# Reshaping a nanobody against an Aequorivita DUF3244 protein

Our target is a DUF3244 domain-containing protein from Aequorivita, or possibly one domain of it: MKKLLTLIAFLLVSFVYGQENNNTDYSSTISMEPSEVSSSALLNFEFSDASTIKYIISRNDIDVSTKEISKNEGLQMVKADFSFLENGTYEIRFLIDEVEVKKIAFRKI

Our starting binder is a nanobody: QVQLVESGGGLVQAGGSLRLSCAASGFTSDDYQMAWYRQAPGKEREWVAAINIFFNTIKYADSVKGRFTISRDNAKNTVYLQMNSLKPEDTAVYYCYVYDEGNYWGQGTQVTVSA

Co-folded model of the target and the binder:
């Protein structure tokens, strides 16, 4: 009985946290500018939670760079250096807690 | 090692103004963000305003837009927070913050706004 009630309470808390995290629309709070990048881009993280954010740059489904950002609470702006990339079309994918929360296409020029 | 020196806090009447300064040194890169956070007693620390130094992009929390202005002096690596039309709810310890491949915090400066 206590084990079941504890499990139900834990599942409900986990569901609320998971639902809140999964229902947070990171796609509207994560952005990159510009979309045609000559050397560097600004990554904007406009959400309140502190998070460890991983971003992965890939071309043709081949990962070419991975970085982690230790985001503090509140808005954070981070410069991403793309000067090492060959010209072409890329994707940058953002992961929080190993879940992809945003994907942005860009061009290196 | 990034080092931050804050100044400019104090006691002010509602409707008044203060200007905070944060002098920064010891950066390991040329791409960093400087920001102001604040923490009122019994509350979580909250972000107030930020500037990305490389892009010169400035952003504000909704609660301070139109009243606070962040600016910088590139020659001195100093960031300012001009706080106008101060309200009692602006009372907090204000922290300078730098993101430069890591998180760096100043010691904090007290701002007290009396009714």
């Amino acid at each position: 009985m206590k084990k079941l009630l504890t499990l139900i309470a834990f599942l409900l808390v986990s569901f609320v946290y998971g639902q809140e995290n999964n229902n947070t629309d990171y796609s509207s709070t994560i952005s990159m500018e510009p979309s045609e990048v000559s050397s560097s881009a600004l990554l904007n993280f406009e959400f309140s939670d502190a998070s460890t954010i991983k971003y992965i740059i890939s071309r043709n489904d081949i990962d070419v760079s991975t970085k982690e950002i230790s985001k503090n609470e509140g808005l954070q702006m981070v410069k991403a250096d793309f000067s090492f990339l060959e010209n072409g079309t890329y994707e940058i994918r953002f992961l929080i807690d190993e879940v992809e929360v945003k994907k942005i296409a860009f061009r290196k020029i | 090692q990034v080092q931050l020196v804050e100044s400019g806090g104090g006691l002010v009447q509602a409707g008044g103004s203060l200007r905070l300064s944060c002098a920064a040194s010891g950066f390991t890169s040329d791409d960093y963000q400087m920001a102001w956070y604040r923490q009122a007693p019994g509350k979580e620390r909250e972000w107030v305003a930020a500037i990305n130094i490389f892009f010169n992009t400035i952003k504000y929390a909704d609660s301070v837009k139109g009243r606070f202005t962040i600016s910088r002096d590139n020659a001195k690596n100093t960031v300012y927070l001009q706080m106008n039309s101060l309200k009692p709810e602006d009372t907090a310890v204000y922290y300078c913050y730098v993101y430069d491949e890591g998180n760096y915090w100043g010691q904090g400066t007290q701002v007290t706004v009396s009714a």

The site is built largely from strands. One stretch, target residues 69 to 79, runs from a strand through a loop into another strand, and target Ser40, Ala41, Leu42 and Glu46 contribute too. The nanobody meets it with its three binding loops, CDR1 to CDR3, and with part of its framework.

Every structure and outcome we discuss is a computational prediction, not a measurement. Numbering runs sequentially along each chain, without an antibody scheme, and residues are the binder's unless assigned to the target. Each trial modifies the best design so far and is compared with it.

## 1. F54I

We begin in CDR2 with F54I, which is predicted to diminish binding. Phe54 rests against target Lys79, whereas isoleucine finds no lasting contact. A lysine has a long hydrocarbon stem that can lie along a flat ring, and a shorter, branched side chain probably cannot offer that surface. We keep Phe54.

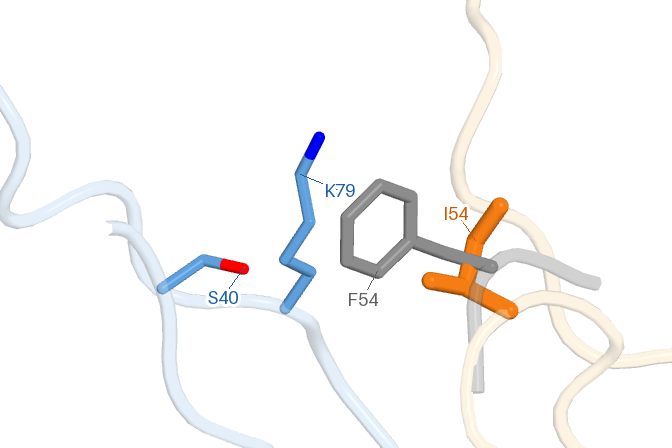
F54I beside target Ser40 and Lys79, with the old side chain gray, the new one orange and target residues blue. Only one of the repeated predictions is pictured each time, with dashes for its possible hydrogen bonds; some don't hold up in repeat predictions, and the text doesn't count them.

## 2. F54Y

At the same position, F54Y leaves predicted binding about level. Tyrosine keeps the ring and the contact with target Lys79, and its hydroxyl picks up no new partner. The ring seems to be what counts. With nothing gained, Phe54 stays.

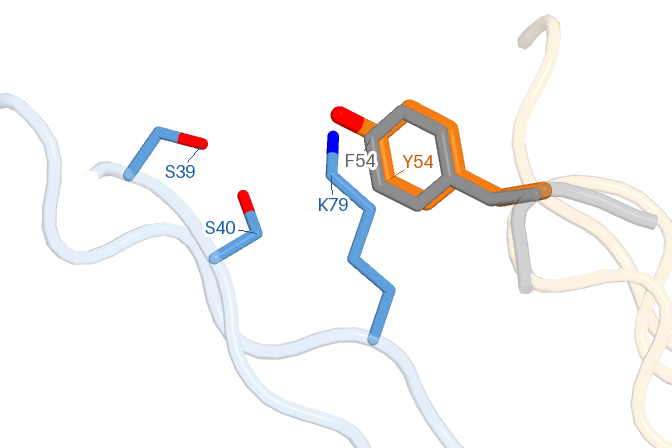
F54Y with target Ser39, Ser40 and Lys79.

## 3. N52Y

N52Y, also in CDR2, is predicted to boost binding. Asn52 touches target Leu42 and Met77. Tyrosine holds both, extends to target Val78 and Lys79, and hydrogen-bonds to the backbone of that lysine. A larger side chain that can both cover nonpolar surface and form a hydrogen bond appears to suit this spot. We carry Tyr52 forward.

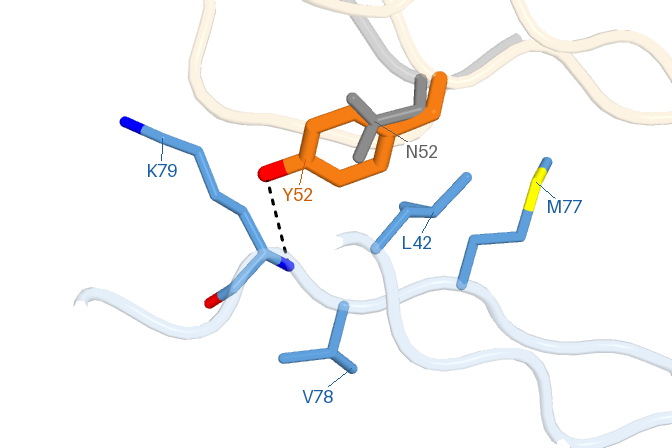
N52Y with target Leu42, Met77, Val78 and Lys79.

## 4. F55P

For F55P, in CDR2, the result is a large predicted loss. Phe55 spans target Ser40, Ala41, Leu42 and Lys79, and with proline the complex can no longer be modelled reliably. Proline removes the broad aromatic surface and restricts the backbone, and either could be responsible. Phe55 remains.

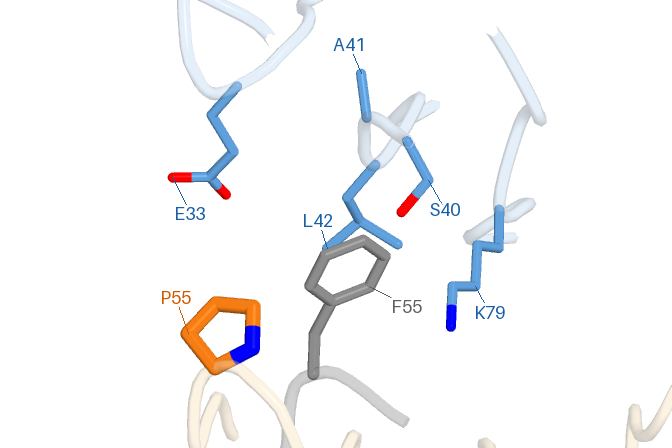
F55P with target Glu33, Ser40, Ala41, Leu42 and Lys79.

## 5. Q33R, Y52T and T57I

Now we combine Q33R in CDR1 with Y52T and T57I in CDR2, and the set is predicted to diminish binding sharply. All three original residues touch target Met77. Gln33 also hydrogen-bonds to its backbone and meets target Gln76, while Tyr52 and Thr57 share target Leu42.

The variant has no trustworthy docked position. Disturbing so much around one methionine may be the trouble, but we cannot single out a change, and we keep none.

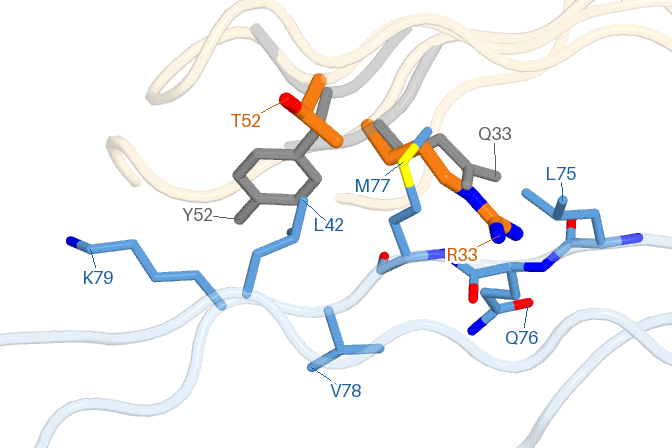
Q33R and Y52T, with the variant laid onto the earlier design's pose, near target Leu42 and Leu75 through Lys79.

## 6. A50I, Y52V and Y97F

A50I and Y52V in CDR2, together with Y97F in CDR3, give a large predicted loss. Ala50 only grazes target Leu75 and Met77, and isoleucine settles against the leucine. Val52 retains target Leu42 and Met77 but gives up Val78, Lys79 and the backbone hydrogen bond. Phe97 still meets target Asn72.

Elsewhere, Gln33 and Tyr99 lose target Gln76, and a few new contacts appear, including a hydrogen bond from Asn103 to the backbone of target Ser70. The shorter reach at 52 is a plausible cause, though it is not isolated here. We drop all three changes.

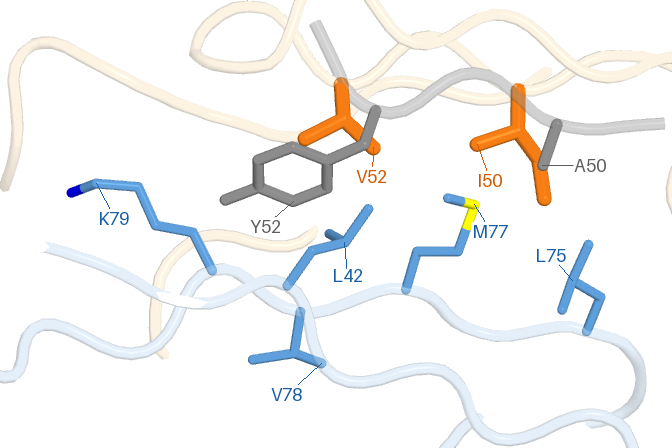
Y52V and A50I with target Leu42, Leu75, Met77, Val78 and Lys79.

## 7. F54Y

F54Y returns, now with Tyr52 nearby in CDR2, and makes no real difference to predicted binding. Either ring lies against target Lys79, so the new neighbor seems to give the hydroxyl no extra role. We stay with phenylalanine.

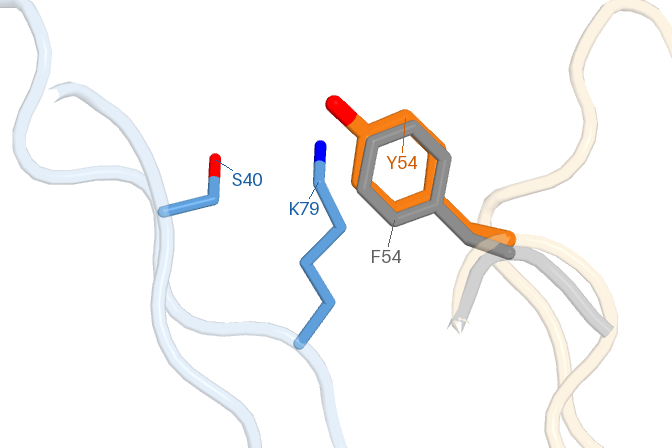
F54Y with target Ser40 and Lys79.

## 8. N103H

Over in CDR3, N103H brings a large predicted gain. Asn103 only brushes target Asn72. Histidine sits against both that residue and target Ser70, and hydrogen-bonds to the serine's side chain and backbone. Its ring offers a flat surface along with nitrogens that can donate or accept hydrogen bonds, a likely match for this polar patch. His103 joins Tyr52 in the best design so far.

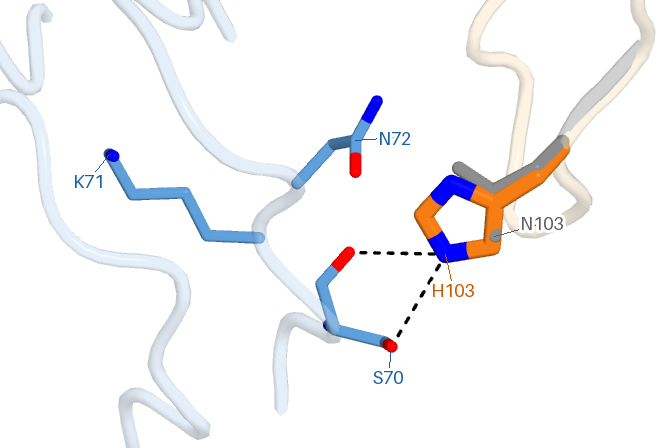
N103H with target Ser70, Lys71 and Asn72.

## 9. F54Y

With His103 in place, F54Y in CDR2 is predicted to leave binding essentially unchanged. Tyrosine again simply takes over the contact with target Lys79. The two rings look interchangeable, and we retain Phe54.

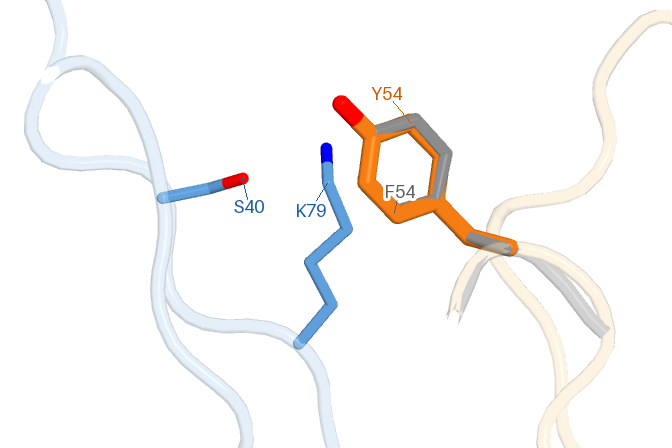
F54Y alongside target Ser40 and Lys79.

## 10. F54A

F54A cuts that side chain back to a methyl group, for a predicted loss. Alanine, like isoleucine, fails to hold the contact with target Lys79. Both rings keep it and both aliphatic residues lose it, which suggests that nonpolar character alone is not enough. Phe54 stays.

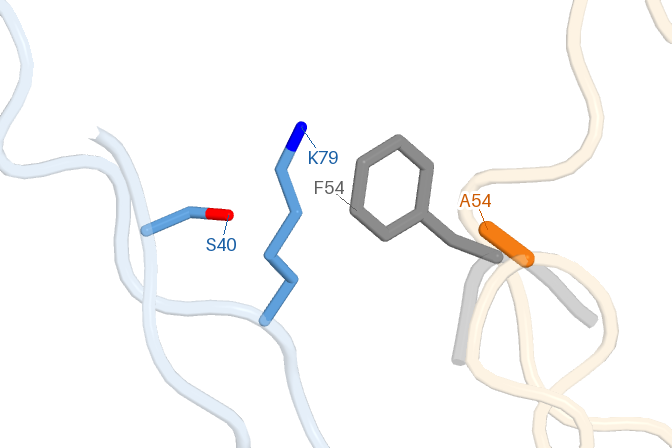
F54A with target Ser40 and Lys79.

## 11. T57I

Here we see T57I by itself, and this CDR2 change is predicted to diminish binding greatly. Isoleucine touches target Leu42 and Met77, just as threonine does, so its own contacts do not explain the result. Nearby, however, Phe54 loses target Lys79 and Phe55 loses target Ala41. The added bulk or the missing hydroxyl may shift the loop. We keep Thr57.

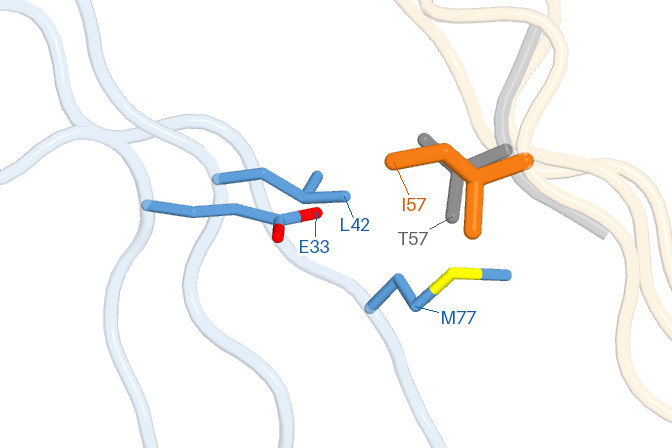
T57I with target Glu33, Leu42 and Met77.

## 12. F55V

A large predicted loss follows from F55V in CDR2. Phe55 covers target Ala41, Leu42 and Lys79 in this design, and the valine variant yields no dependable model of the complex. Valine lacks proline's ring constraint yet fares similarly, which points to the missing phenyl group as the shared problem. Phe55 is retained.

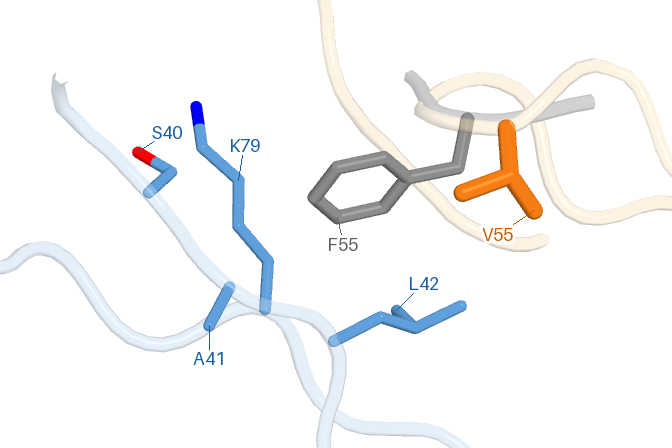
F55V with target Ser40, Ala41, Leu42 and Lys79.

## 13. D31R

D31R reverses a charge in CDR1 and is predicted to diminish binding substantially. Asp31 lies against target Lys79 and forms a salt bridge with it. Arginine still touches the lysine, but the bridge is gone and two positive charges now meet, a likely source of the penalty. His103 also loses its close fit against target Ser70. We keep Asp31.

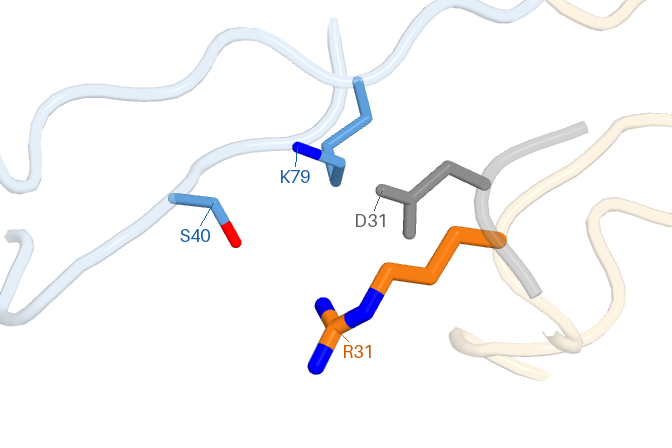
D31R with target Ser40 and Lys79.

## 14. A50L, Y97D and Y99W

We next pair A50L in CDR2 with Y97D and Y99W in CDR3, and the outcome is a large predicted loss. Beforehand, Ala50 skims target Met77, Tyr97 meets target Asn72, and Tyr99 lies over target Gln76 and Val78. Afterward, the binder cannot be placed with confidence. Crowding from leucine or tryptophan could contribute, as could trading a ring for a charge, but the effects cannot be separated. None goes forward.

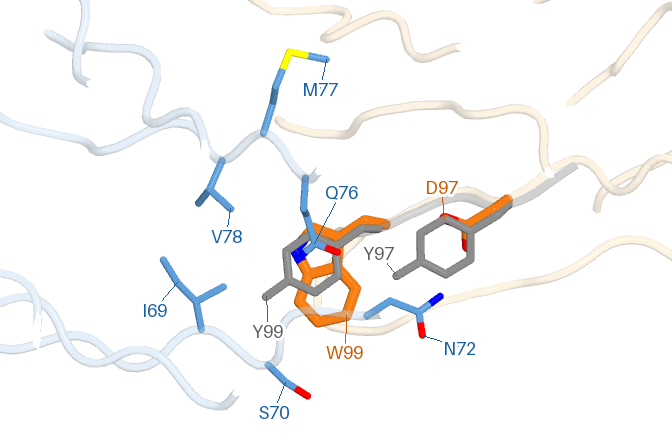
Y99W and Y97D, with the variant laid onto the earlier design's pose, near target Ile69, Ser70, Asn72, Gln76, Met77 and Val78.

## 15. H103S

H103S, in CDR3, is predicted to diminish binding severely. Serine hydrogen-bonds to target Asn72 but loses histidine's snug fit and both bonds to target Ser70.

The wider interface shifts as well. In the framework, Arg45 loses its salt bridge to target Glu73, Tyr37 loosens against that glutamate, and Trp47 leaves target Gly74. New contacts, including a salt bridge from Lys59 to target Glu33, do not compensate. Since asparagine also trails histidine, polarity alone seems insufficient here. His103 stays.

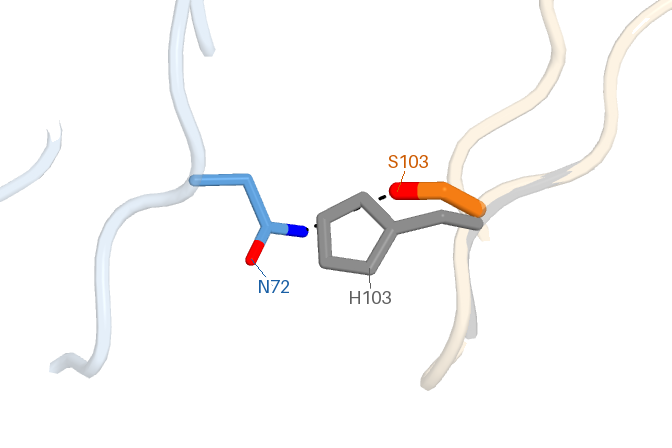
H103S near target Asn72, with the old binder laid onto the new pose.

## 16. Y52H, N56G and E101G

Y52H and N56G in CDR2, with E101G in CDR3, are together predicted to boost binding. His52 keeps a ring against target Leu42, Met77 and Lys79, though it gives up Val78, and Phe55 regains target Ser40. Positions 56 and 101 make no sustained contact with the target before or after.

The contacts do not readily explain the gain. Glycine may let the loops settle differently, but no single change can take the credit. We carry all three forward.

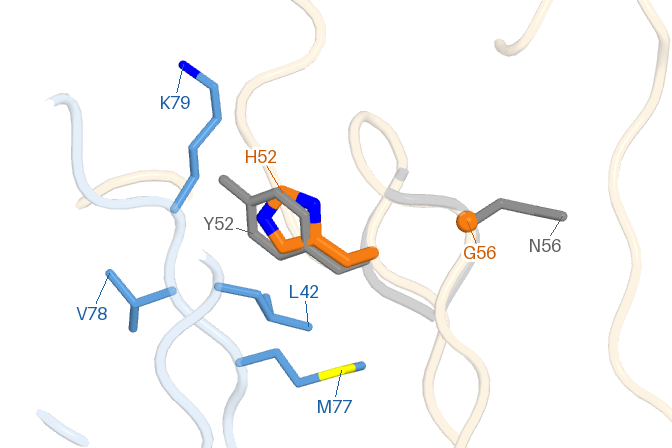
Y52H and N56G with target Leu42, Met77, Val78 and Lys79.

## 17. Y97T

With Y97T, in CDR3, we get a large predicted loss. Tyr97 rests against target Asn72 and, in this design, hydrogen-bonds to target Gln76. Threonine has a hydroxyl too, but is apparently too short to reach either.

Tyr99 picks up a hydrogen bond to target Gln76 while losing Val78. Gln33 and Lys59 also gain contacts, but Tyr37 and Trp47 loosen against the target's loop. The tyrosine may therefore help seat its neighbors, and we keep it.

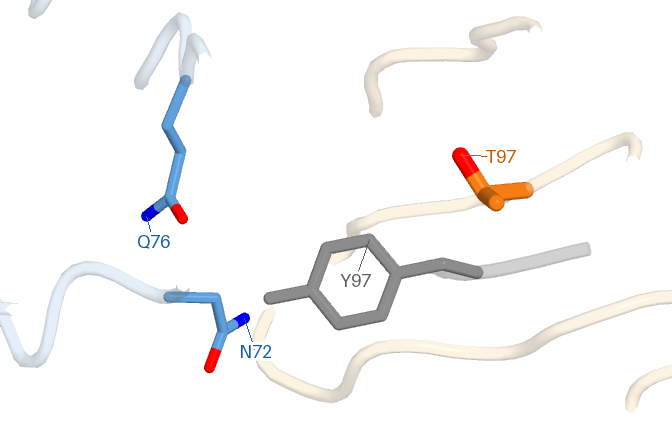
Y97T with target Asn72 and Gln76.

## What this target wants

The best design overall comes from trial 16 and carries N52H, N56G, E101G and N103H: QVQLVESGGGLVQAGGSLRLSCAASGFTSDDYQMAWYRQAPGKEREWVAAIHIFFGTIKYADSVKGRFTISRDNAKNTVYLQMNSLKPEDTAVYYCYVYDGGHYWGQGTQVTVSA

It shows a large predicted gain over the starting nanobody, and its interface is modelled with confidence.

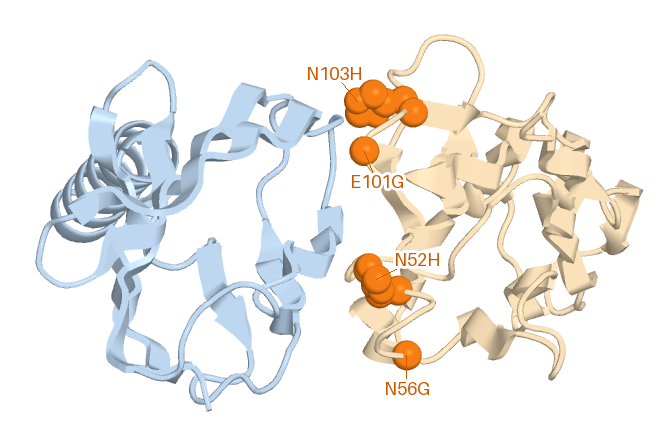
The whole final complex, with the target pale blue, the binder pale orange and side chains that differ from the start as orange spheres.

Around target Leu42, Met77 and Lys79, the predictions favor a cluster of rings: histidine or tyrosine at 52, phenylalanine or tyrosine at 54, and phenylalanine at 55. They also favor a negative Asp31 opposite the lysine, and threonine over isoleucine at 57. Glycines at 56 and 101 are supported only as a package with His52.

At the polar patch of target Ser70, Asn72 and Gln76, they favor rings that can hydrogen-bond, namely His103 and Tyr97.

Other contacts persist without having been tested individually. Gln33 bonds to the backbone of target Met77, Tyr99 covers target Gln76 and Val78, and Lys59 pairs with target Glu46. The framework's Tyr37, Arg45 and Trp47 hold the target's loop from Glu73 to Leu75.

Finally, the predictions argue against a positive charge at 31 and against small or aliphatic replacements for the rings at 54, 55, 97 and 103. They also favor judging the whole interface, because a change that keeps its own contacts can still cost its neighbors theirs.